The antibody Fv covered a surface of a DUF2188 domain-containing protein from Sporomusa made up of a short stretch of strand, one face of the following helix, and an acidic helix and loop near the C terminus. All structures and outcomes described here were computed, with each modelled interface evaluated by calculation, and none was measured.

Target sequence: MAKIKIYKVCSDSNWCAFKTIDSAVALIAAEIEAEAEDMKIGEETRGYYIAVTEMTEEEYDNLPDFNGF

Starting Fv sequence: VH: EVQLQESGAELVRPGTSVKMSCKAAGYIFTNFKIGWVKQRPGHGLEWIGDIDTGNGKTNYNEKFKGKATLTADTSSSTAYMQLSSLTSEDSALYYCARTRPQFKRTFGYWGQGTLVTVSA VL: DIVMTQSPASLSASVGETVTITCRASENIKYKVTWYQQKQGKSPQLLVYNAAIRNEGVPSRFSGSGSGTQFSLKINSLQPEDFGSYYCQHTYSLPWTFGTGTKLEIK

This is the structural model for those sequences.
């Protein structure tokens, strides 16, 4: 089966996969905006990075539920 | 290619039960949840509950516990909702919907709706 | 239960205009908001989830934003097919309640 390009948003040991970079960036932005609302001077957000990989459409459809970082 | 075909309209009497179906096609049925949503004019949308078709586990809106029963038949790729002890308040359009990958609280595909009319 | 209040309840706009629909949650739900579109006589369709992530195939003229208790759906350069009703829904804690809805009518 043909593989599709996947953008994983990663933070610590958790990750979430997207078919487009726009969606991956949108998740990172949402996480940071939610964190920043309650931040005090001297605090930092979580670190996030994007890992590019590939998988089949069936593998993508079978990914486990993502409950947040 | 993902399709959810709901059963036809129902005209039923108060105090009876009705069981509607949601036949899935175009994907592996056991990989996703099926949710059910009630829509009445003037009342918007209400989430009734969902079922994990792979293991049969259900979540219900407390408002619909005792009213709705969700089941699934993997051999026919069909989810079911039964409504019991029908009243006029149950007259509504009922949608089934399938979750999107990874975000199983979010409904990516919807059936066409089953109209239930409860008439004395 | 968390209450989701949408505004406006209805609005009229012309093709080519930009509109913004808002949704307010009764408590902090972080980014756990989903937006659905329901065209007249049709089933709902997923537009945006987790506040800002567009579902696959949704045009880029749709954009979601917000966090905490205030959320918005913006539709740039309205097209004829965009008219209908819009609903937000939270997915923070059970039950997953829907907003009151916004009807977008052609002017």
């Amino acid at each position: 089966m043909a593989k599709i390009k996947i953008y994983k948003v990663c933070s610590d040991s958790n990750w979430c996969a997207f078919k487009t970079i726009d969606s991956a960036v949108a998740l990172i932005a949402a996480e940071i905006e939610a964190e920043a609302e309650d931040m005090k001077i001297g605090e930092e957000t979580r670190g996030y990075y994007i890992a590019v990989t590939e998988m089949t459409e069936e593998e993508y459809d079978n990914l486990p539920d993502f409950n947040g970082f | 290619e993902v399709q959810l075909q709901e059963s036809g309209a129902e005209l039923v009497r108060p105090g009876t039960s009705v069981k509607m179906s949601c036949k899935a096609a175009g994907y592996i049925f056991t990989n996703f949840k099926i949710g059910w949503v009630k829509q009445r004019p003037g009342h918007g949308l209400e989430w009734i509950g969902d079922i994990d078709t792979g293991n049969g586990k259900t979540n219900y809106n407390e408002k619909f516990k005792g009213k709705a029963t969700l089941t699934a038949d993997t051999s026919s790729s069909t989810a079911y909702m039964q409504l019991s002890s029908l009243t006029s308040e149950d007259s509504a359009l009922y949608y089934c919907a399938r979750t999107r990958p990874q975000f199983k609280r979010t409904f990516g595909y919807w059936g066409q709706g089953t109209l239930v009319t409860v008439s004395a | 239960d968390i209450v989701m209040t949408q505004s406006p309840a209805s609005l009229s706009a012309s093709v080519g205009e930009t509109v913004t629909i808002t949704c307010r949650a009764s408590e902090n739900i972080k980014y756990k908001v989903t937006w659905y579109q329901q065209k007249q006589g049709k089933s709902p369709q997923l537009l945006v989830y987790n506040a800002a992530i567009r579902n696959e195939g949704v045009p880029s003229r749709f954009s979601g934003s917000g966090s905490g208790t205030q959320f918005s759906l913006k539709i740039n350069s309205l097209q004829p097919e965009d008219f209908g009703s819009y609903y937000c829904q939270h997915t923070y804690s059970l039950p997953w309640t829907f907003g009151t809805g916004t009807k977008l009518e052609i002017k």

Binder residues are marked HC (heavy chain) or LC (light chain) and numbered sequentially along each chain, not by an antibody scheme. Residues without a chain label belong to the target. Each design was compared with the template, the best design up to that point.

The first design changed HC glutamine 102 to phenylalanine. In CDR-H3, the glutamine lay against target Ala17 and Leu63, hydrogen-bonded to the Ala17 backbone and paired its main chain with that of Phe66. The calculation strongly disfavored the edit, and the template was kept. The variant could not be placed reliably on the target, so its contacts were unknown; a rigid ring unable to hydrogen-bond may have fitted poorly between strand and loop.

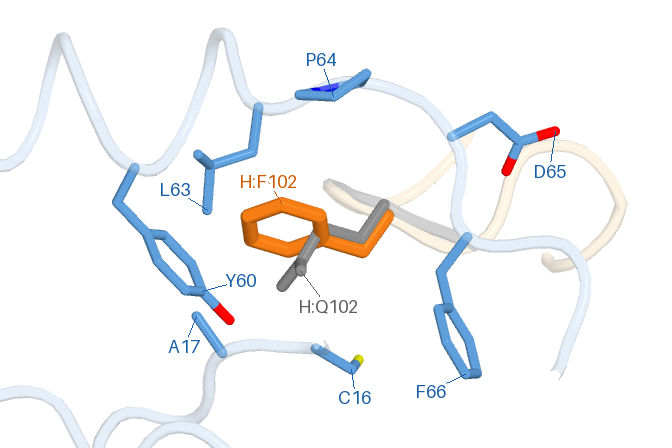
HC glutamine 102 to phenylalanine, overlaid on the template pose near target Ala17, Leu63 and Phe66, with the old side chain gray, the new one orange and target residues blue. Dashes in these pictures mark polar contacts in a single prediction; the text counts only contacts that most of the models share.

In CDR-H1, HC isoleucine 28, which only grazed target Glu58, was changed to threonine. Predicted affinity was essentially unchanged, and the edit was not retained. The threonine hydrogen-bonded to Glu58, but such a peripheral bond probably offered little over bonding to water.

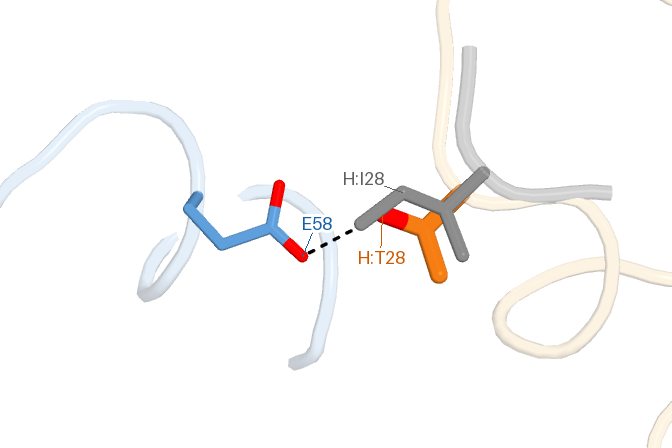
HC isoleucine 28 to threonine beside target Glu58.

The next design combined HC isoleucine 28 to threonine, arginine 100 to isoleucine, proline 101 to valine and glycine 108 to alanine. HC Arg100 had hydrogen-bonded to target Tyr60, HC Pro101 had rested on Tyr60 and Asp61, HC Ile28 had grazed Glu58, and HC Gly108 had made no lasting contact. The result was a predicted gain, and this design became the template. HC Val101 kept the proline's partners and added Leu63, while the other new residues stayed clear of the target and LC Glu56 lost contact with Lys19. Better nonpolar packing was a plausible cause, although no edit could be credited individually.

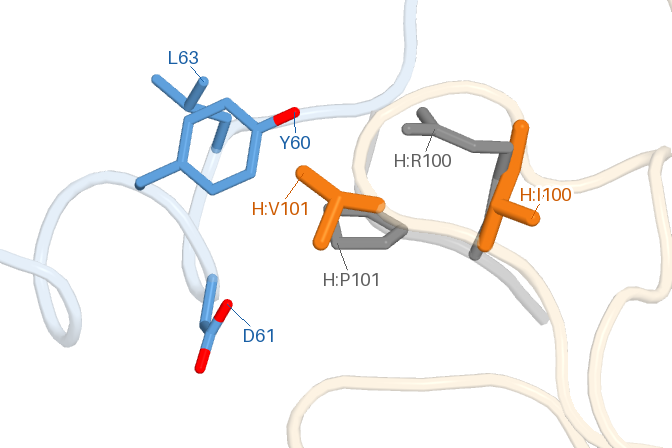
HC proline 101 to valine and arginine 100 to isoleucine, with target Tyr60, Asp61 and Leu63.

LC tyrosine 31 to arginine altered a CDR-L1 residue that lay along target Leu27, Ala30 and Glu31 and hydrogen-bonded to Glu31. The modelled interaction became much weaker. The arginine formed a salt bridge with Glu33 and a hydrogen bond to the Ala30 backbone, but left Leu27 and Glu31, and LC Lys30 lost Ala34. The new charge pair apparently could not replace an aromatic ring covering the helix face.

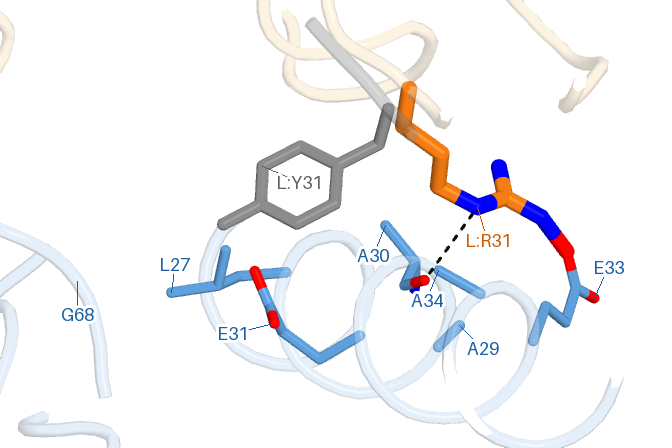
LC tyrosine 31 to arginine, with target Leu27, Ala30, Glu31 and Glu33.

Another design joined HC asparagine 31 to serine and valine 101 to serine with LC asparagine 28 to lysine and isoleucine 53 to glutamine. In the template, HC Asn31 brushed target Asp61 and Asn62, HC Val101 contacted Tyr60, Asp61 and Leu63, LC Asn28 hydrogen-bonded to Glu37, and LC Ile53 sat against Phe18, Ser23, Ala26 and Leu27. The set was predicted to diminish binding sharply. Every new residue made a polar contact: HC Ser31 with Asn62, HC Ser101 with the Tyr60 backbone, LC Lys28 with Asp38 and LC Gln53 with the Ser23 backbone. However, HC Ser101 no longer reached Asp61 or Leu63, nor LC Gln53 Leu27, suggesting that lost packing outweighed these bonds.

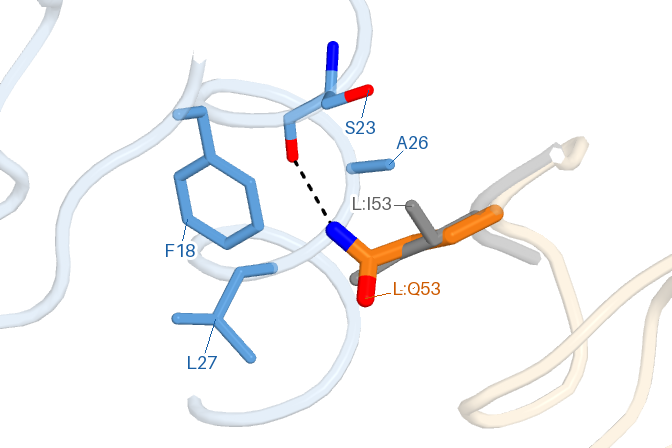
LC isoleucine 53 to glutamine, with target Phe18, Ser23, Ala26 and Leu27.

HC threonine 99, a CDR-H3 residue with no persistent target contact, was then changed to serine. Predicted affinity was higher, and the edit was carried forward. The serine did not touch the target either. HC Phe103 gained contact with Cys16, but had also done so in disfavored designs, so the contacts left the result unexplained.

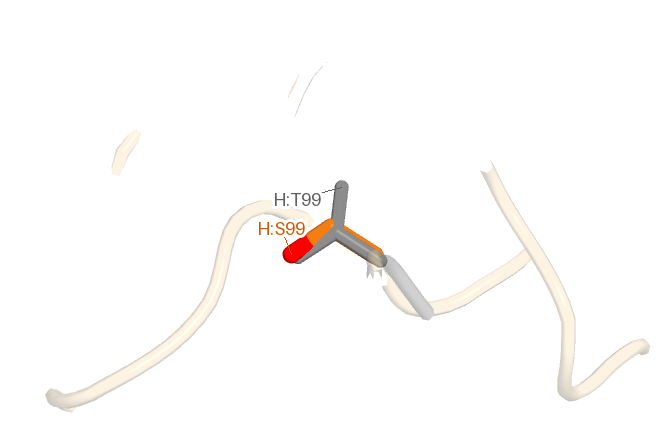
HC threonine 99 to serine, with no target residue near enough to be drawn.

HC glutamine 102 to serine shortened the side chain that contacted target Cys16, Ala17 and Leu63 and hydrogen-bonded to the Ala17 backbone. This gave a predicted loss. Only the main-chain bond to Phe66 survived at this position, and HC Val101 lost Asp61. Serine, though polar, was probably too short to reach the strand.

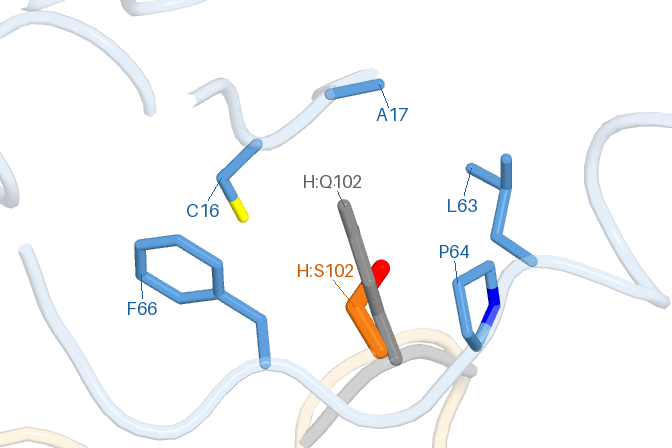
HC glutamine 102 to serine, with target Cys16, Ala17, Leu63 and Phe66.

In CDR-L2, LC alanine 52 to lysine replaced a residue in marginal contact with target Ala26. The calculation favored the edit, which entered the template. The lysine lay across Ala29 and Ala30 and formed a salt bridge with Glu33, while LC Ile53 regained Ala26. Its aliphatic stem and charged tip seemed to suit a helix with alanines beside an acid, at little cost in existing contacts.

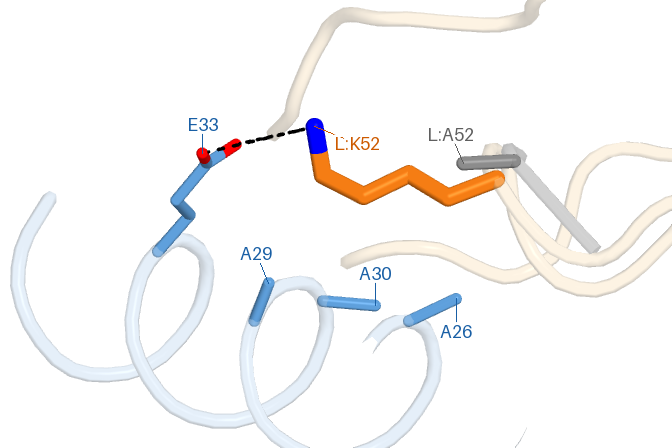
LC alanine 52 to lysine, with target Ala26, Ala29, Ala30 and Glu33.

HC phenylalanine 103, whose ring nestled among target Cys16, Phe18 and Phe66, was changed to valine. A large predicted loss followed. The valine made only glancing contact with Asp65 and Phe66, and HC Val101 lost Asp61. A small branched side chain presumably left this hydrophobic site unfilled.

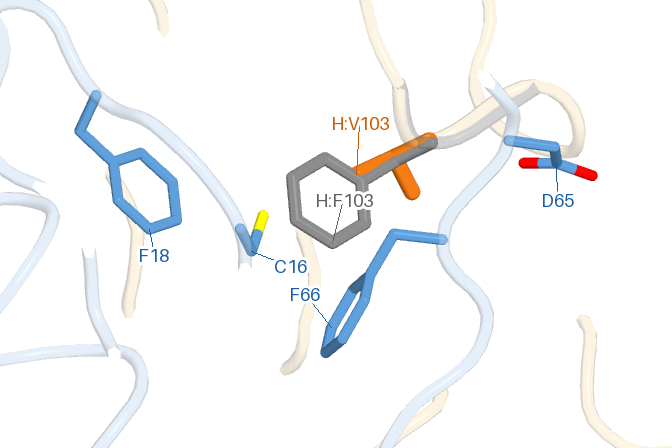
HC phenylalanine 103 to valine, with target Cys16, Phe18, Asp65 and Phe66.

A broader CDR-H3 design changed HC valine 101 to methionine, glutamine 102 to histidine, lysine 104 to tyrosine and arginine 105 to tyrosine. HC Val101 had contacted target Tyr60, Asp61 and Leu63, and HC Gln102 had bridged strand and loop; HC Lys104 had bound Asp65 through a backbone hydrogen bond, and HC Arg105 had hydrogen-bonded to Asn67. Predicted affinity was much lower. HC His102 kept the glutamine's contacts and added a bond to the Pro64 backbone, but HC Met101 lost Leu63, HC Tyr104 lost its hydrogen bond, and HC Tyr105 left the target. These losses, and the removal of positive charge near an acidic surface, may all have contributed.

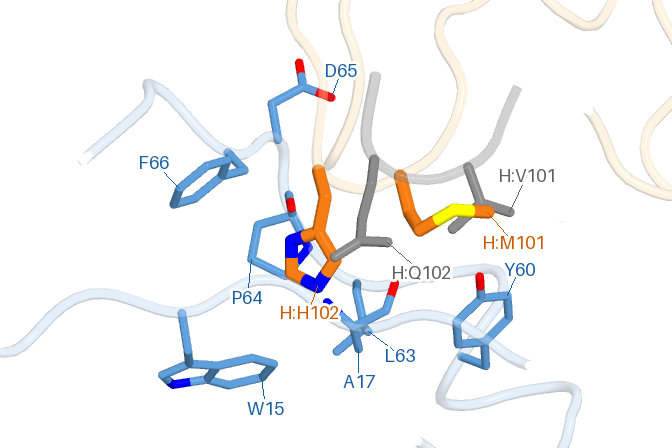
HC glutamine 102 to histidine and valine 101 to methionine, with target Ala17, Tyr60, Leu63, Pro64 and Phe66.

HC asparagine 31 to serine was next made alone, at a residue resting against target Asn62. The modelled interaction was about as strong as before, and the template stood. The serine hydrogen-bonded to Asn62, apparently an even exchange, making this edit an unlikely cause of the earlier combined loss.

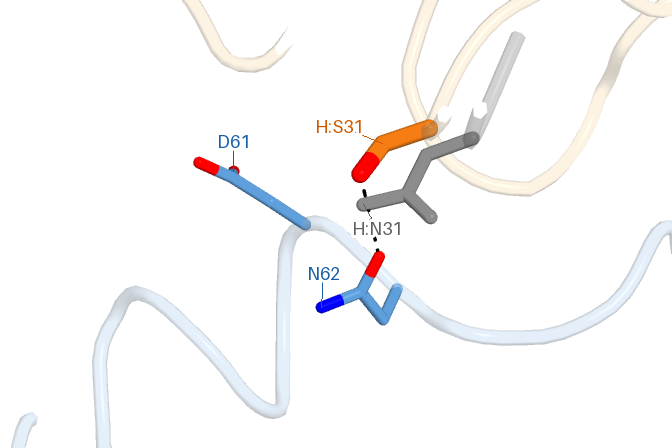
HC asparagine 31 to serine, with target Asp61 and Asn62.

HC glutamine 102 to valine again replaced the link to target Cys16, Ala17 and Leu63. It was predicted to diminish binding greatly. The valine touched Leu63 and Phe66 and kept the main-chain bond, but lost the strand. Together with the serine and phenylalanine results, this suggested a need for both reach and a hydrogen-bonding tip.

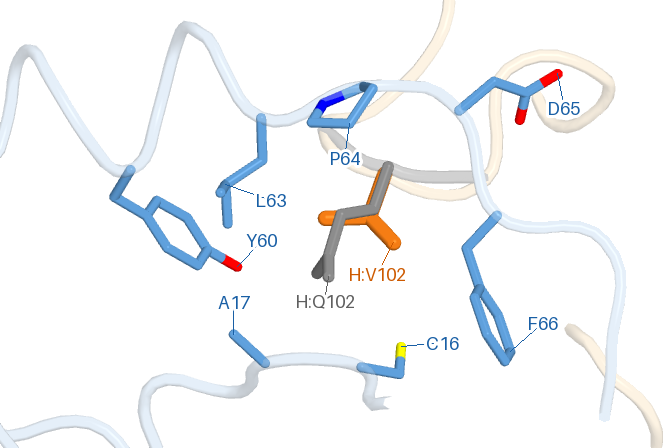
HC glutamine 102 to valine, with target Cys16, Ala17, Leu63 and Phe66.

One design reverted HC serine 99 to threonine and alanine 108 to glycine, and changed LC lysine 52 to arginine and asparagine 55 to glutamate. Of the outgoing residues, only LC Lys52 steadily engaged the target, at Ala29, Ala30 and Glu33. The combination was disfavored by the calculation. LC Arg52 preserved those contacts and added Ala26, while the others made none, so contacts did not account for the loss. Undoing the favorable HC Ser99 edit may have played a part.

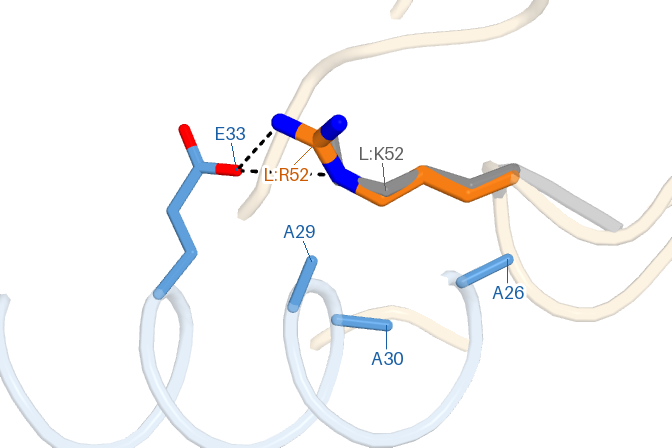
LC lysine 52 to arginine, with target Ala26, Ala29, Ala30 and Glu33.

HC phenylalanine 103 to leucine put a larger aliphatic residue than valine where the ring had met target Cys16, Phe18 and Phe66. The modelled interaction weakened markedly. The leucine reached Cys16 and Phe66 but not Phe18, and HC Gln102 lost its packing against Ala17. Hydrophobicity alone seemed insufficient without the ring's size and flat shape.

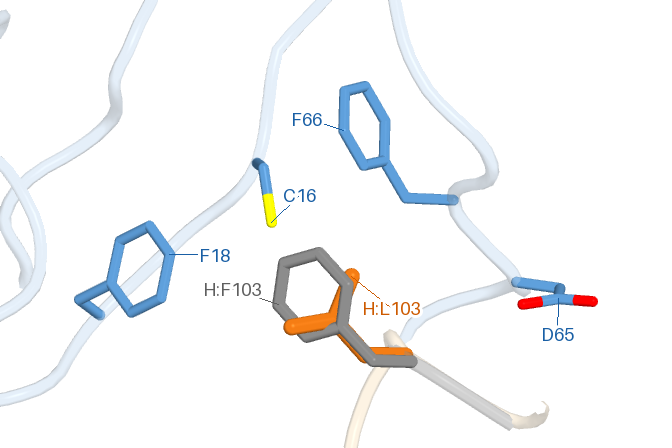
HC phenylalanine 103 to leucine, with target Cys16, Phe18 and Phe66.

HC phenylalanine 103 to leucine was also combined with HC asparagine 31 to glutamine, LC lysine 30 to asparagine and LC tyrosine 31 to methionine. Besides the ring's hydrophobic site, these positions had contacted target Asn62, Ala34 and the Leu27, Ala30 and Glu31 patch, respectively. The predicted loss was large. HC Leu103 again missed Phe18, LC Met31 lost Leu27 and the bond to Glu31, HC Gln31 only skimmed Asn62, and LC Asn30 kept Ala34. Contacts also shifted along CDR-H3, where HC Lys104 traded its backbone bond for a salt bridge with Asp65 and HC Arg105 released Asn67. The leucine, strongly disfavored alone, could have sufficed to explain the outcome.

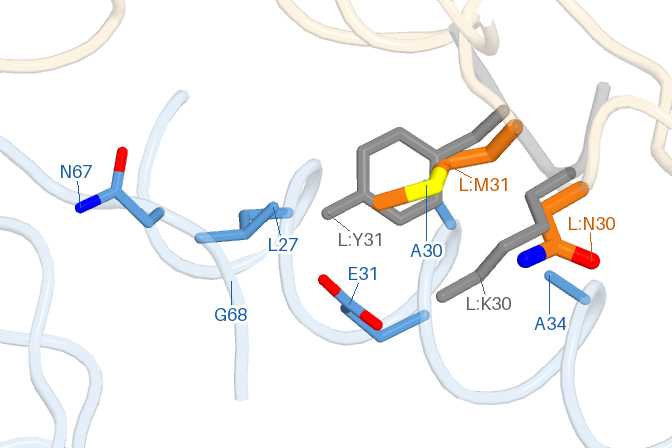
LC tyrosine 31 to methionine and lysine 30 to asparagine, with target Leu27, Ala30, Glu31 and Ala34.

The best design overall carried HC isoleucine 28 to threonine, threonine 99 to serine, arginine 100 to isoleucine, proline 101 to valine and glycine 108 to alanine, with LC alanine 52 to lysine. It was strongly favored over the starting Fv by the calculation, and its interface was modelled with confidence.

Final Fv sequence: VH: EVQLQESGAELVRPGTSVKMSCKAAGYTFTNFKIGWVKQRPGHGLEWIGDIDTGNGKTNYNEKFKGKATLTADTSSSTAYMQLSSLTSEDSALYYCARSIVQFKRTFAYWGQGTLVTVSA VL: DIVMTQSPASLSASVGETVTITCRASENIKYKVTWYQQKQGKSPQLLVYNAKIRNEGVPSRFSGSGSGTQFSLKINSLQPEDFGSYYCQHTYSLPWTFGTGTKLEIK

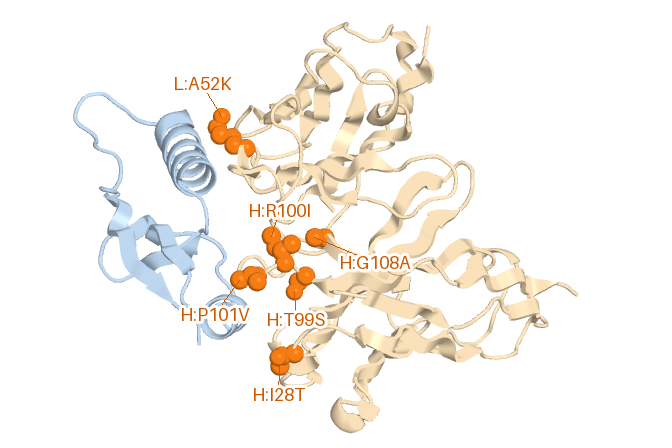
The final complex, with the target pale blue, the binder pale orange and side chains that differ from the start as orange spheres.

The predictions favored a binder anchored by CDR-H3, with a long, polar glutamine at HC 102 reaching the target Ala17 backbone and an aromatic phenylalanine at HC 103 spanning Cys16, Phe18 and Phe66. Along the target helix, they favored tyrosine at LC 31 over Leu27 and Glu31, and lysine at LC 52 crossing the alanines to Glu33. Serine was preferred to threonine at HC 99, for unclear reasons. Evidence from combined edits alone supported branched hydrophobic residues at HC 101 and LC 53 and basic residues at HC 104 and 105. Extra peripheral hydrogen bonds made little predicted difference, and the calculation disfavored shortening HC Gln102, replacing either aromatic anchor, or giving up nonpolar packing for new polar contacts.